# Side-chain chemistry of a minibinder against a bacterial GYD family protein

The site on this bacterial GYD family protein posed a mixed chemical problem: its helices, strands and loops presented nonpolar side chains among charged and polar groups, which are costly to bury without partners.

Target sequence: MSEFVMLTRLSANAVHLPMALEELEKKIMAQIRSECPRVEWLHSYAILGPYDYMDIFRAPDDADAFKVATIIRSYGYAHTEIWGAKEWQAFKALIRDLSREQ

Starting minibinder, 79 residues: SIKRRLLQQFVDAVIALVRFNKENNEDGGEPANQRRISRHLKRIFRILAKIFAAGVSDYQMRRFMEAHGERRLDEVIAS

Here is the predicted structure of the unmutated complex.
């Protein structure tokens, strides 16, 4: 299981959403649970800057992570990108293991 | 290249689902529409598996979507 950061930006078309944003979010999450059962959702944030939302989840691999992004994109009101992520203490442990070879 | 063809197929398949969702938004909860959405997604997910098996990175996916996909997706909704 790997951690992923998903950054989501609403498109200009979001002003034309035919439903409340919360209703869309519920449809998306239900579809993610149905189509991506190995994904574990950890956190969701509204953020300031060039992206509107940040979500943190676990998935077995990159392909499963991009399935999540695809479901969100399929409604046409948002653009997403997926970043691989490693929690800081876990990353330091990985680096410590590499240094032991020296 | 194989990678570019697969990425183009991915964008085309995602656009087809966006069009379906736009045209069927009011009926999105209907079981027949849900089965059609799931069928679209399974086709897209098969293309994704081929993309990553071909060695396409997360960064390459992001750059391709930015350059070739996002405008097309926006245009479908705006039409």
């Amino acid at each position: 299981m790997s951690e992923f950061v998903m950054l989501t930006r609403l498109s200009a078309n979001a002003v034309h959403l035919p439903m409340a944003l919360e209703e869309l979010e519920k449809k998306i999450m239900a579809q993610i649970r149905s189509e991506c059962p190995r994904v574990e959702w950890l956190h969701s944030y509204a953020i300031l800057g060039p992206y509107d939302y940040m979500d943190i989840f676990r998935a077995p691999d990159d392909a499963d992570a991009f399935k999540v992004a695809t479901i969100i994109r399929s409604y046409g009101y948002a653009h997403t990108e997926i970043w691989g992520a490693k929690e800081w203490q876990a990353f330091k442990a990985l680096i410590r293991d590499l240094s032991r070879e020296q | 290249s194989i990678k570019r063809r697969l990425l183009q197929q991915f964008v085309d398949a995602v656009i087809a689902l966006v069009r379906f969702n736009k045209e069927n938004n009011e009926d999105g909860g209907e079981p027949a529409n849900q089965r059609r959405i799931s069928r679209h997604l399974k086709r897209i997910f098969r293309i994704l598996a081929k993309i990553f098996a071909a060695g396409v990175s997360d960064y390459q996916m992001r750059r391709f979507m930015e350059a070739h996909g996002e405008r097309r997706l926006d245009e479908v909704i705006a039409s």

Structures and outcomes alike were computed, with each effect judged by how a predictive model rated the interface and nothing measured in a laboratory. Each round modified the working design, the best variant so far, and mutations were carried forward only where stated. Residues belong to the binder unless marked as the target's.

## Isoleucine in place of Phe45

Phe45, in helix 2, lay against target Glu35, Lys67, Thr70 and Ile71. With isoleucine there, the design ranked far worse. No reliable binding arrangement emerged, suggesting that the smaller, branched side chain could not replace the broad ring.

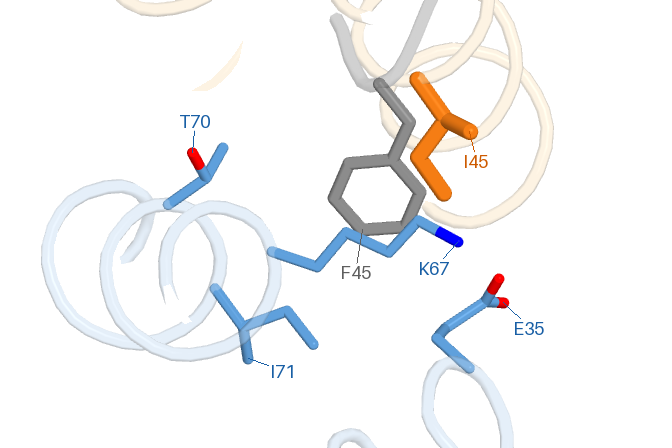
Isoleucine (orange) in place of Phe45 (gray), with target Glu35, Lys67, Thr70 and Ile71 (blue). In every panel, a dashed line is a polar contact in that particular model; the description keeps to bonds found in a majority of the models.

## Arginine in place of Asn21

Asn21, in helix 1, hydrogen-bonded to the target's Ser74 backbone and touched its Tyr75. Arginine greatly improved predicted binding and entered the working design. It kept those contacts and added hydrogen bonds to target Gln31, Ser74 and Tyr75, probably through its longer reach and multiple donors.

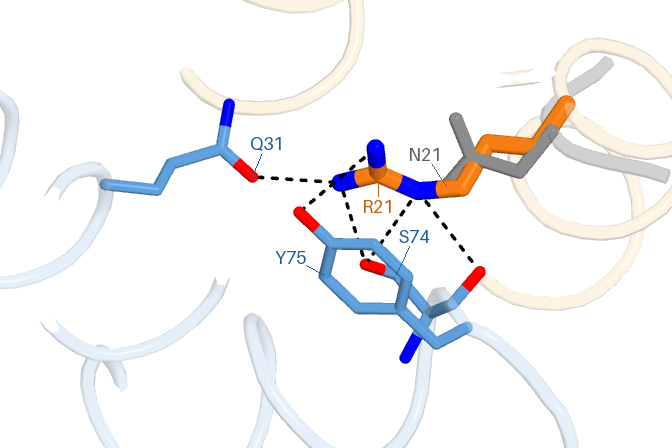
Arginine in place of Asn21, with target Gln31, Ser74 and Tyr75.

## Alanine in place of Phe45

Alanine removed the Phe45 ring from the target helix bearing Lys67 and Ile71. The variant ranked far lower. Ala45 only grazed target Thr70, the binder shifted, and Leu17 and Val18 left target Ser74, as though an anchor had gone.

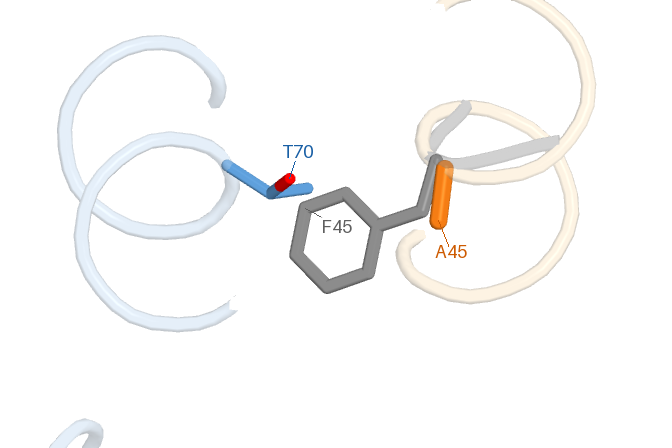
Alanine in place of Phe45 near target Thr70, the old binder overlaid on the new pose.

## Glutamine in place of Arg21, tyrosine in place of Met65

Arg21 bonded to target Gln31, Ser74 and Tyr75, while Met65, in helix 3, rested on target Arg73. The double mutant was far inferior by the score. Tyr65 preserved the packing, but Gln21 lacked the bonds to target Gln31 and Tyr75, a plausible contributor.

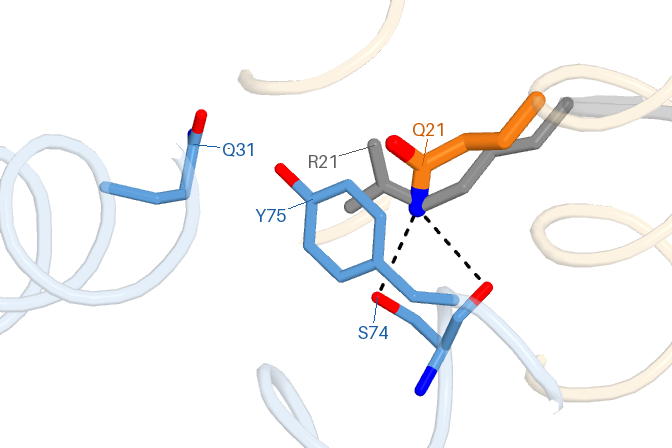
Glutamine in place of Arg21, with target Gln31, Ser74 and Tyr75.

## Threonine in place of Phe10

Phe10, in helix 1, only brushed target Thr70 and Arg73. Threonine was predicted to destabilize the complex severely, leaving no dependable pose. Such light contacts do not explain the loss; the ring may have supported the binder's own fold.

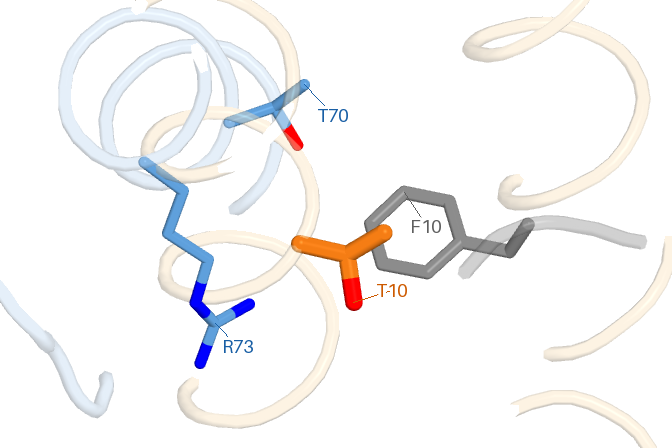
Threonine in place of Phe10, overlaid on the earlier pose, with target Thr70 and Arg73.

## Aspartate in place of Ser38, glutamate in place of Asp74

Ser38 (helix 2) hydrogen-bonded to target Glu35, and Asp74 (helix 3) to target Asn13 and His79. Predicted binding was greatly reduced. Asp38 bonded to target Gln31, which Arg21 released, but sat near negative target Glu35, and Glu74 scarcely reached target Asn13. Both repulsion and lost bonds may have mattered.

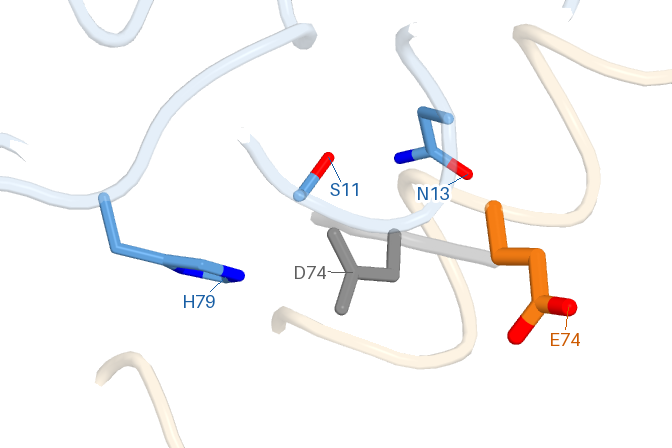
Glutamate in place of Asp74, with target Ser11, Asn13 and His79.

## Leucine in place of Ile77

Ile77, in helix 3, fitted against target loop residues Asn13, Gly76 and Tyr77. Its isomer leucine ranked lower. Although it also reached target His16, Val14, Val18 and Arg21 each lost a contact, so the altered branching perhaps unsettled helix 1.

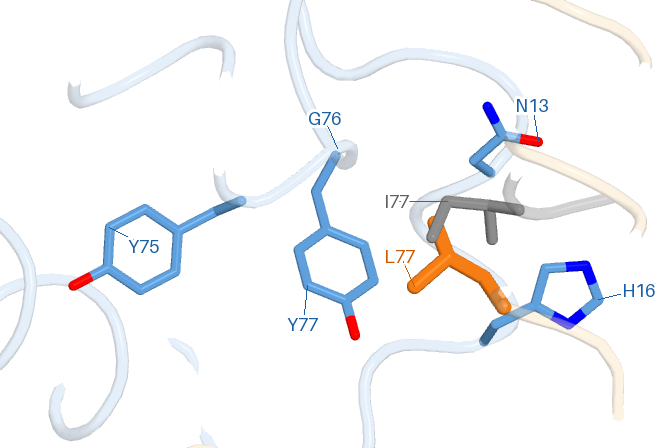
Leucine in place of Ile77, with target Asn13, His16, Gly76 and Tyr77.

## Tyrosine in place of Phe45, asparagine in place of Glu66

Phe45 spanned target Glu35, Lys67, Thr70 and Ile71, and Glu66 (helix 3) lay near like-charged target Glu81. The pair of mutations ranked worse. Asn66 removed that charge, but Tyr45 retained only target Lys67, possibly because its hydroxyl fitted poorly.

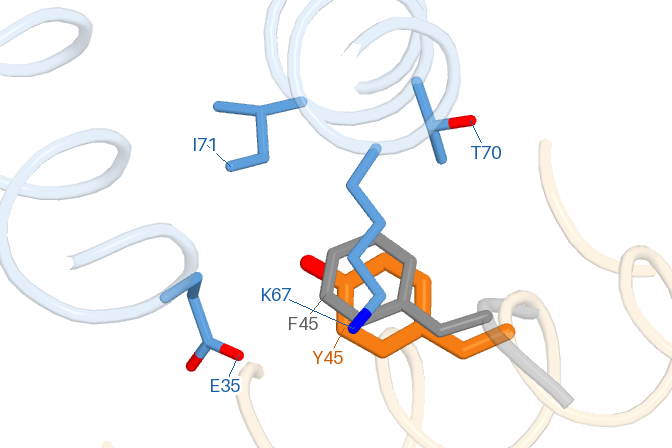
Tyrosine in place of Phe45, with target Glu35, Lys67, Thr70 and Ile71.

## Methionine in place of Leu41

Leu41, in helix 2, contacted target Gln31, Glu35 and Ile71. Methionine reduced predicted binding. It kept only the last contact, and nearby Ser38 and Ile44 lost theirs, suggesting that branched leucine filled this space better than a flexible chain.

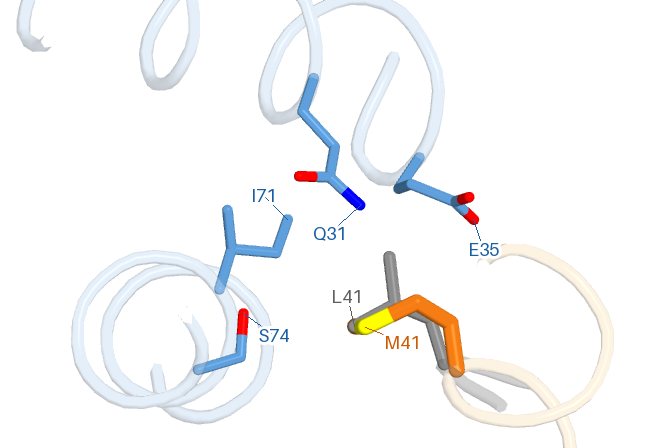
Methionine in place of Leu41, with target Gln31, Glu35 and Ile71.

## Lysine in place of Val14, arginine in place of Ala78

Val14 (helix 1) leaned on target Arg73, whereas Ala78 (helix 3) hardly met target Asn13. The variant ranked far lower and could not be placed with confidence. Lysine may have repelled the target arginine, although neither mutation was tested alone.

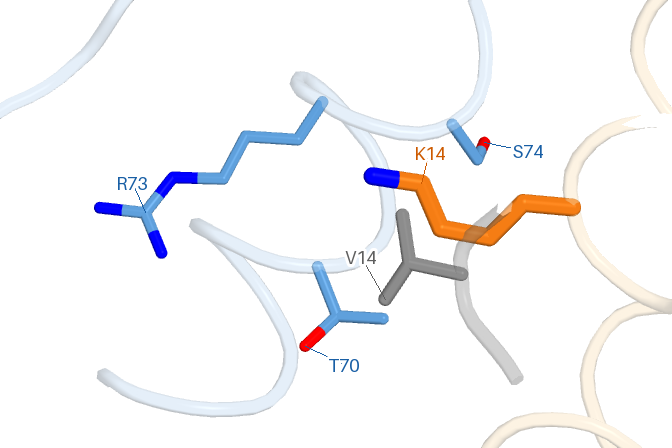
Lysine in place of Val14, with target Thr70, Arg73 and Ser74.

## Glutamate in place of Arg21, methionine in place of Glu26

Arg21 supplied hydrogen bonds around target Ser74, and loop residue Glu26 touched target Met19 and Tyr75. Together the mutations were predicted to destabilize the complex greatly, and no trustworthy pose remained. A carboxylate cannot donate arginine's hydrogen bonds, which probably contributed.

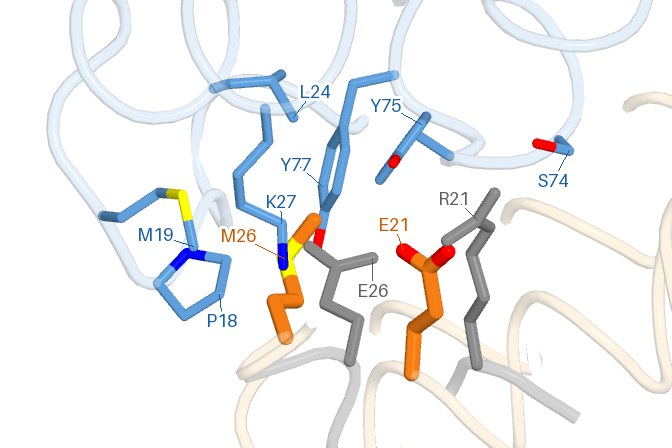
Glutamate in place of Arg21 and methionine in place of Glu26, with target Met19, Ser74 and Tyr75.

## Isoleucine in place of Gly28, asparagine in place of Asp58

Loop residue Gly28 had no lasting target contact; Asp58 (helix 3) lay against target Phe66 and like-charged target Asp62. This variant was superior by the score, and both mutations were kept. Ile28 remained unengaged, while Asn58 still touched target Phe66 and bonded to the target's Ile82 backbone. Trading repulsion for a hydrogen bond plausibly helped, though a loop effect could not be excluded.

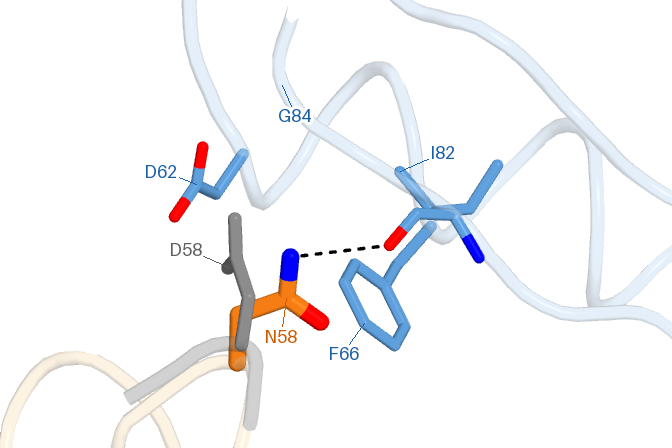
Asparagine in place of Asp58, with target Asp62, Phe66 and Ile82.

## Asparagine in place of Ser38, threonine in place of Asn58

Ser38 bonded to target Glu35, and Asn58 to the target's Ile82 backbone. Replacing both reduced predicted binding. Thr58 stayed on target Phe66, but neither hydrogen bond survived, suggesting that these polar positions depended on side-chain length.

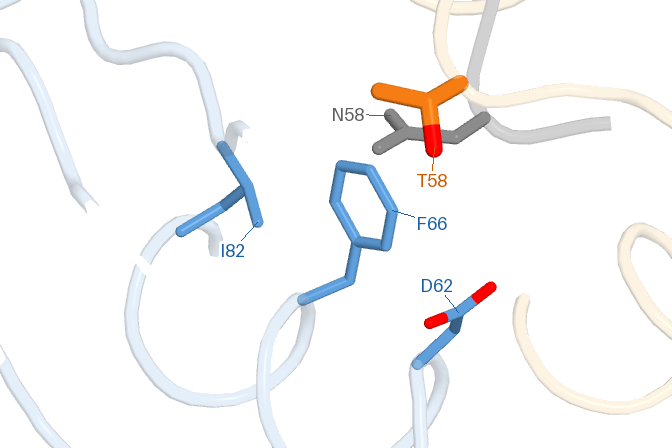
Threonine in place of Asn58, with target Asp62, Phe66 and Ile82.

## Isoleucine in place of Phe45, aspartate in place of Phe52

Along helix 2, Phe45 covered target Glu35, Lys67 and Ile71, and Phe52 covered target Asp62, Ala63 and Phe66. Without these rings the design ranked far worse. Ile45 held only target Lys67, and Asp52 found no consistent partner. Isoleucine alone had been costly earlier, so aspartate's share was uncertain.

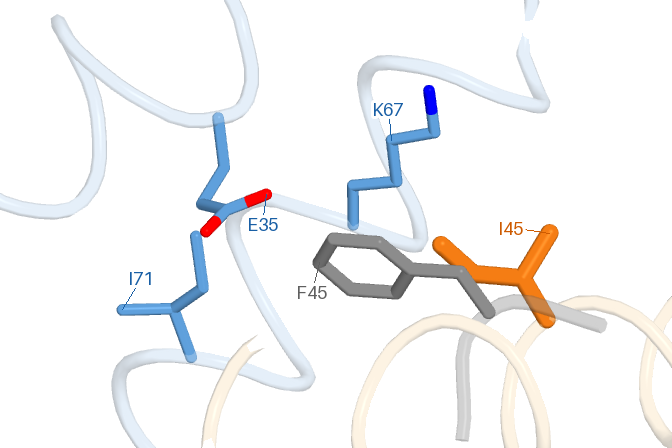
Isoleucine in place of Phe45, with target Glu35, Lys67 and Ile71.

## Isoleucine in place of Met61, tyrosine in place of Met65

These helix 3 methionines rested on target Phe66 and Arg73, respectively. The variant was inferior by the score. Both contacts persisted and Tyr65 bonded to target His79, while Leu48 left target Lys67. These mixed changes offered no clear explanation.

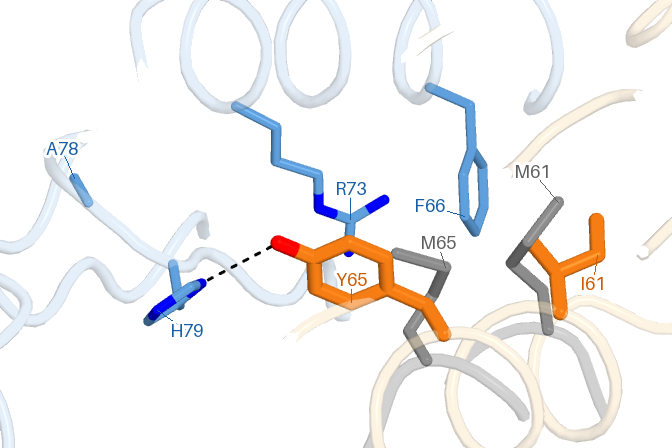
Isoleucine in place of Met61 and tyrosine in place of Met65, with target Phe66, Arg73 and His79.

## Tyrosine in place of Phe10

Phe10 now sat against target Thr70. Tyrosine was predicted to stabilize the complex and joined the working design. It hydrogen-bonded to target Thr70 and Arg73, while Ile44 and Phe45 regained target Thr70. Unlike threonine, it apparently preserved the needed bulk while carrying a hydroxyl to polar partners.

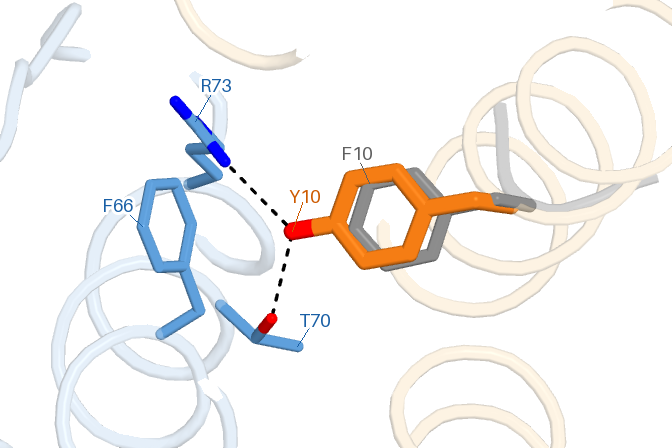
Tyrosine in place of Phe10, with target Phe66, Thr70 and Arg73.

## Leucine in place of Asn25, aspartate in place of Arg62

Loop residue Asn25 touched target Pro18, and Arg62 (helix 3) touched target Glu81. The variant ranked higher, and both mutations were retained. Leu25 offered the proline a nonpolar partner. Binder Asp62 bonded to the target's Ile82 backbone despite nearby target Glu81, whose new salt bridge with Arg63 may have offset the repulsion. Either mutation could have supplied the gain.

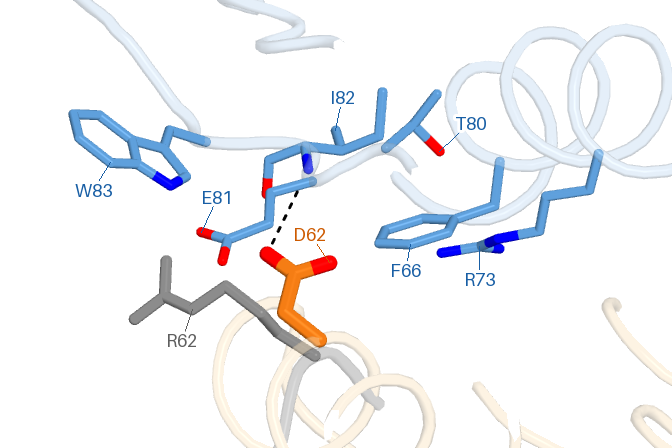
Aspartate in place of Arg62, with target Glu81 and Ile82.

## Glutamate in place of Leu25, isoleucine in place of Glu70

Leu25 met target Pro18, while Glu70 (helix 3) formed a salt bridge with target Arg9 and touched target His79. Predicted binding was sharply reduced. The binder shifted, Glu25 disengaged, Ile70 settled on target Asn13 and Tyr77, and Tyr10 lost its hydrogen bonds. The missing salt bridge may have helped set the alignment.

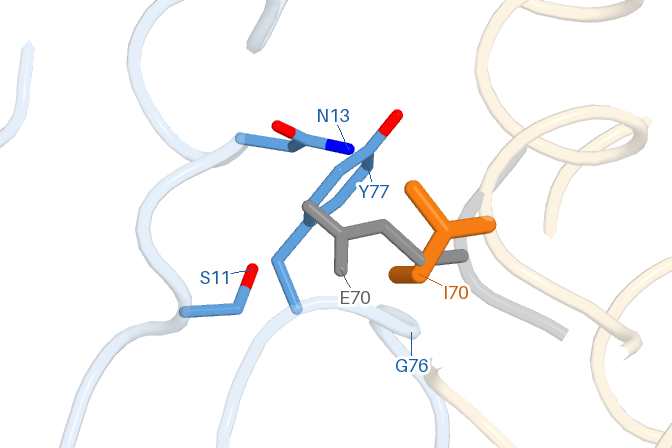
Isoleucine in place of Glu70 near target Asn13 and Tyr77, the old binder overlaid on the new pose.

## Tyrosine in place of Arg21, phenylalanine in place of Ala49

Arg21 bonded to target Gln31, Ser74 and Tyr75, and Ala49 (helix 2) skimmed target Ala63. With both aromatics the design ranked far lower, and its placement was unreliable. Lost hydrogen bonds, crowding at position 49, or both were possible causes.

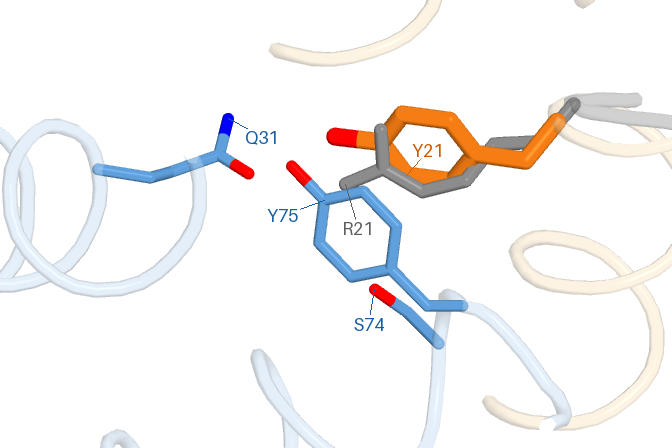
Tyrosine in place of Arg21, overlaid on the earlier pose, with target Gln31, Ser74 and Tyr75.

## What the predictions favored

The best design ranked far better than the start and had a confidently predicted interface. It carried Tyr10, Arg21, Leu25, Ile28, Asn58 and Asp62.

Final sequence: SIKRRLLQQYVDAVIALVRFRKENLEDIGEPANQRRISRHLKRIFRILAKIFAAGVSNYQMDRFMEAHGERRLDEVIAS

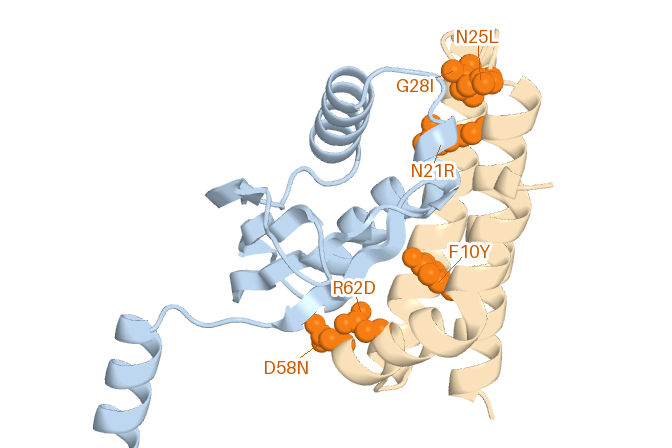
The final complex, with the target pale blue, the binder pale orange and mutated side chains as orange spheres.

The predictions favored a nonpolar helix 2 face, comprising Leu41, Ile44, Phe45, Leu48 and Phe52, against the target's helices. Phenylalanine at 45 and leucine at 41 outranked the alternatives tried, as did isoleucine at 77 against the target's loops. On helix 1, single mutations supported a long hydrogen-bond donor, arginine, at 21 and a hydroxyl-bearing ring at 10.

Paired mutations pointed more tentatively to nonpolar residues at 14 and 25, serine at 38, a neutral amide at 58, methionines at 61 and 65, aspartates at 62 and 74, and glutamate at 70 opposite target Arg9. The predictions argued against removing the rings at 10 and 45 or replacing Arg21, and, less certainly, against placing like charges beside target Glu35, Asp62 or Arg73.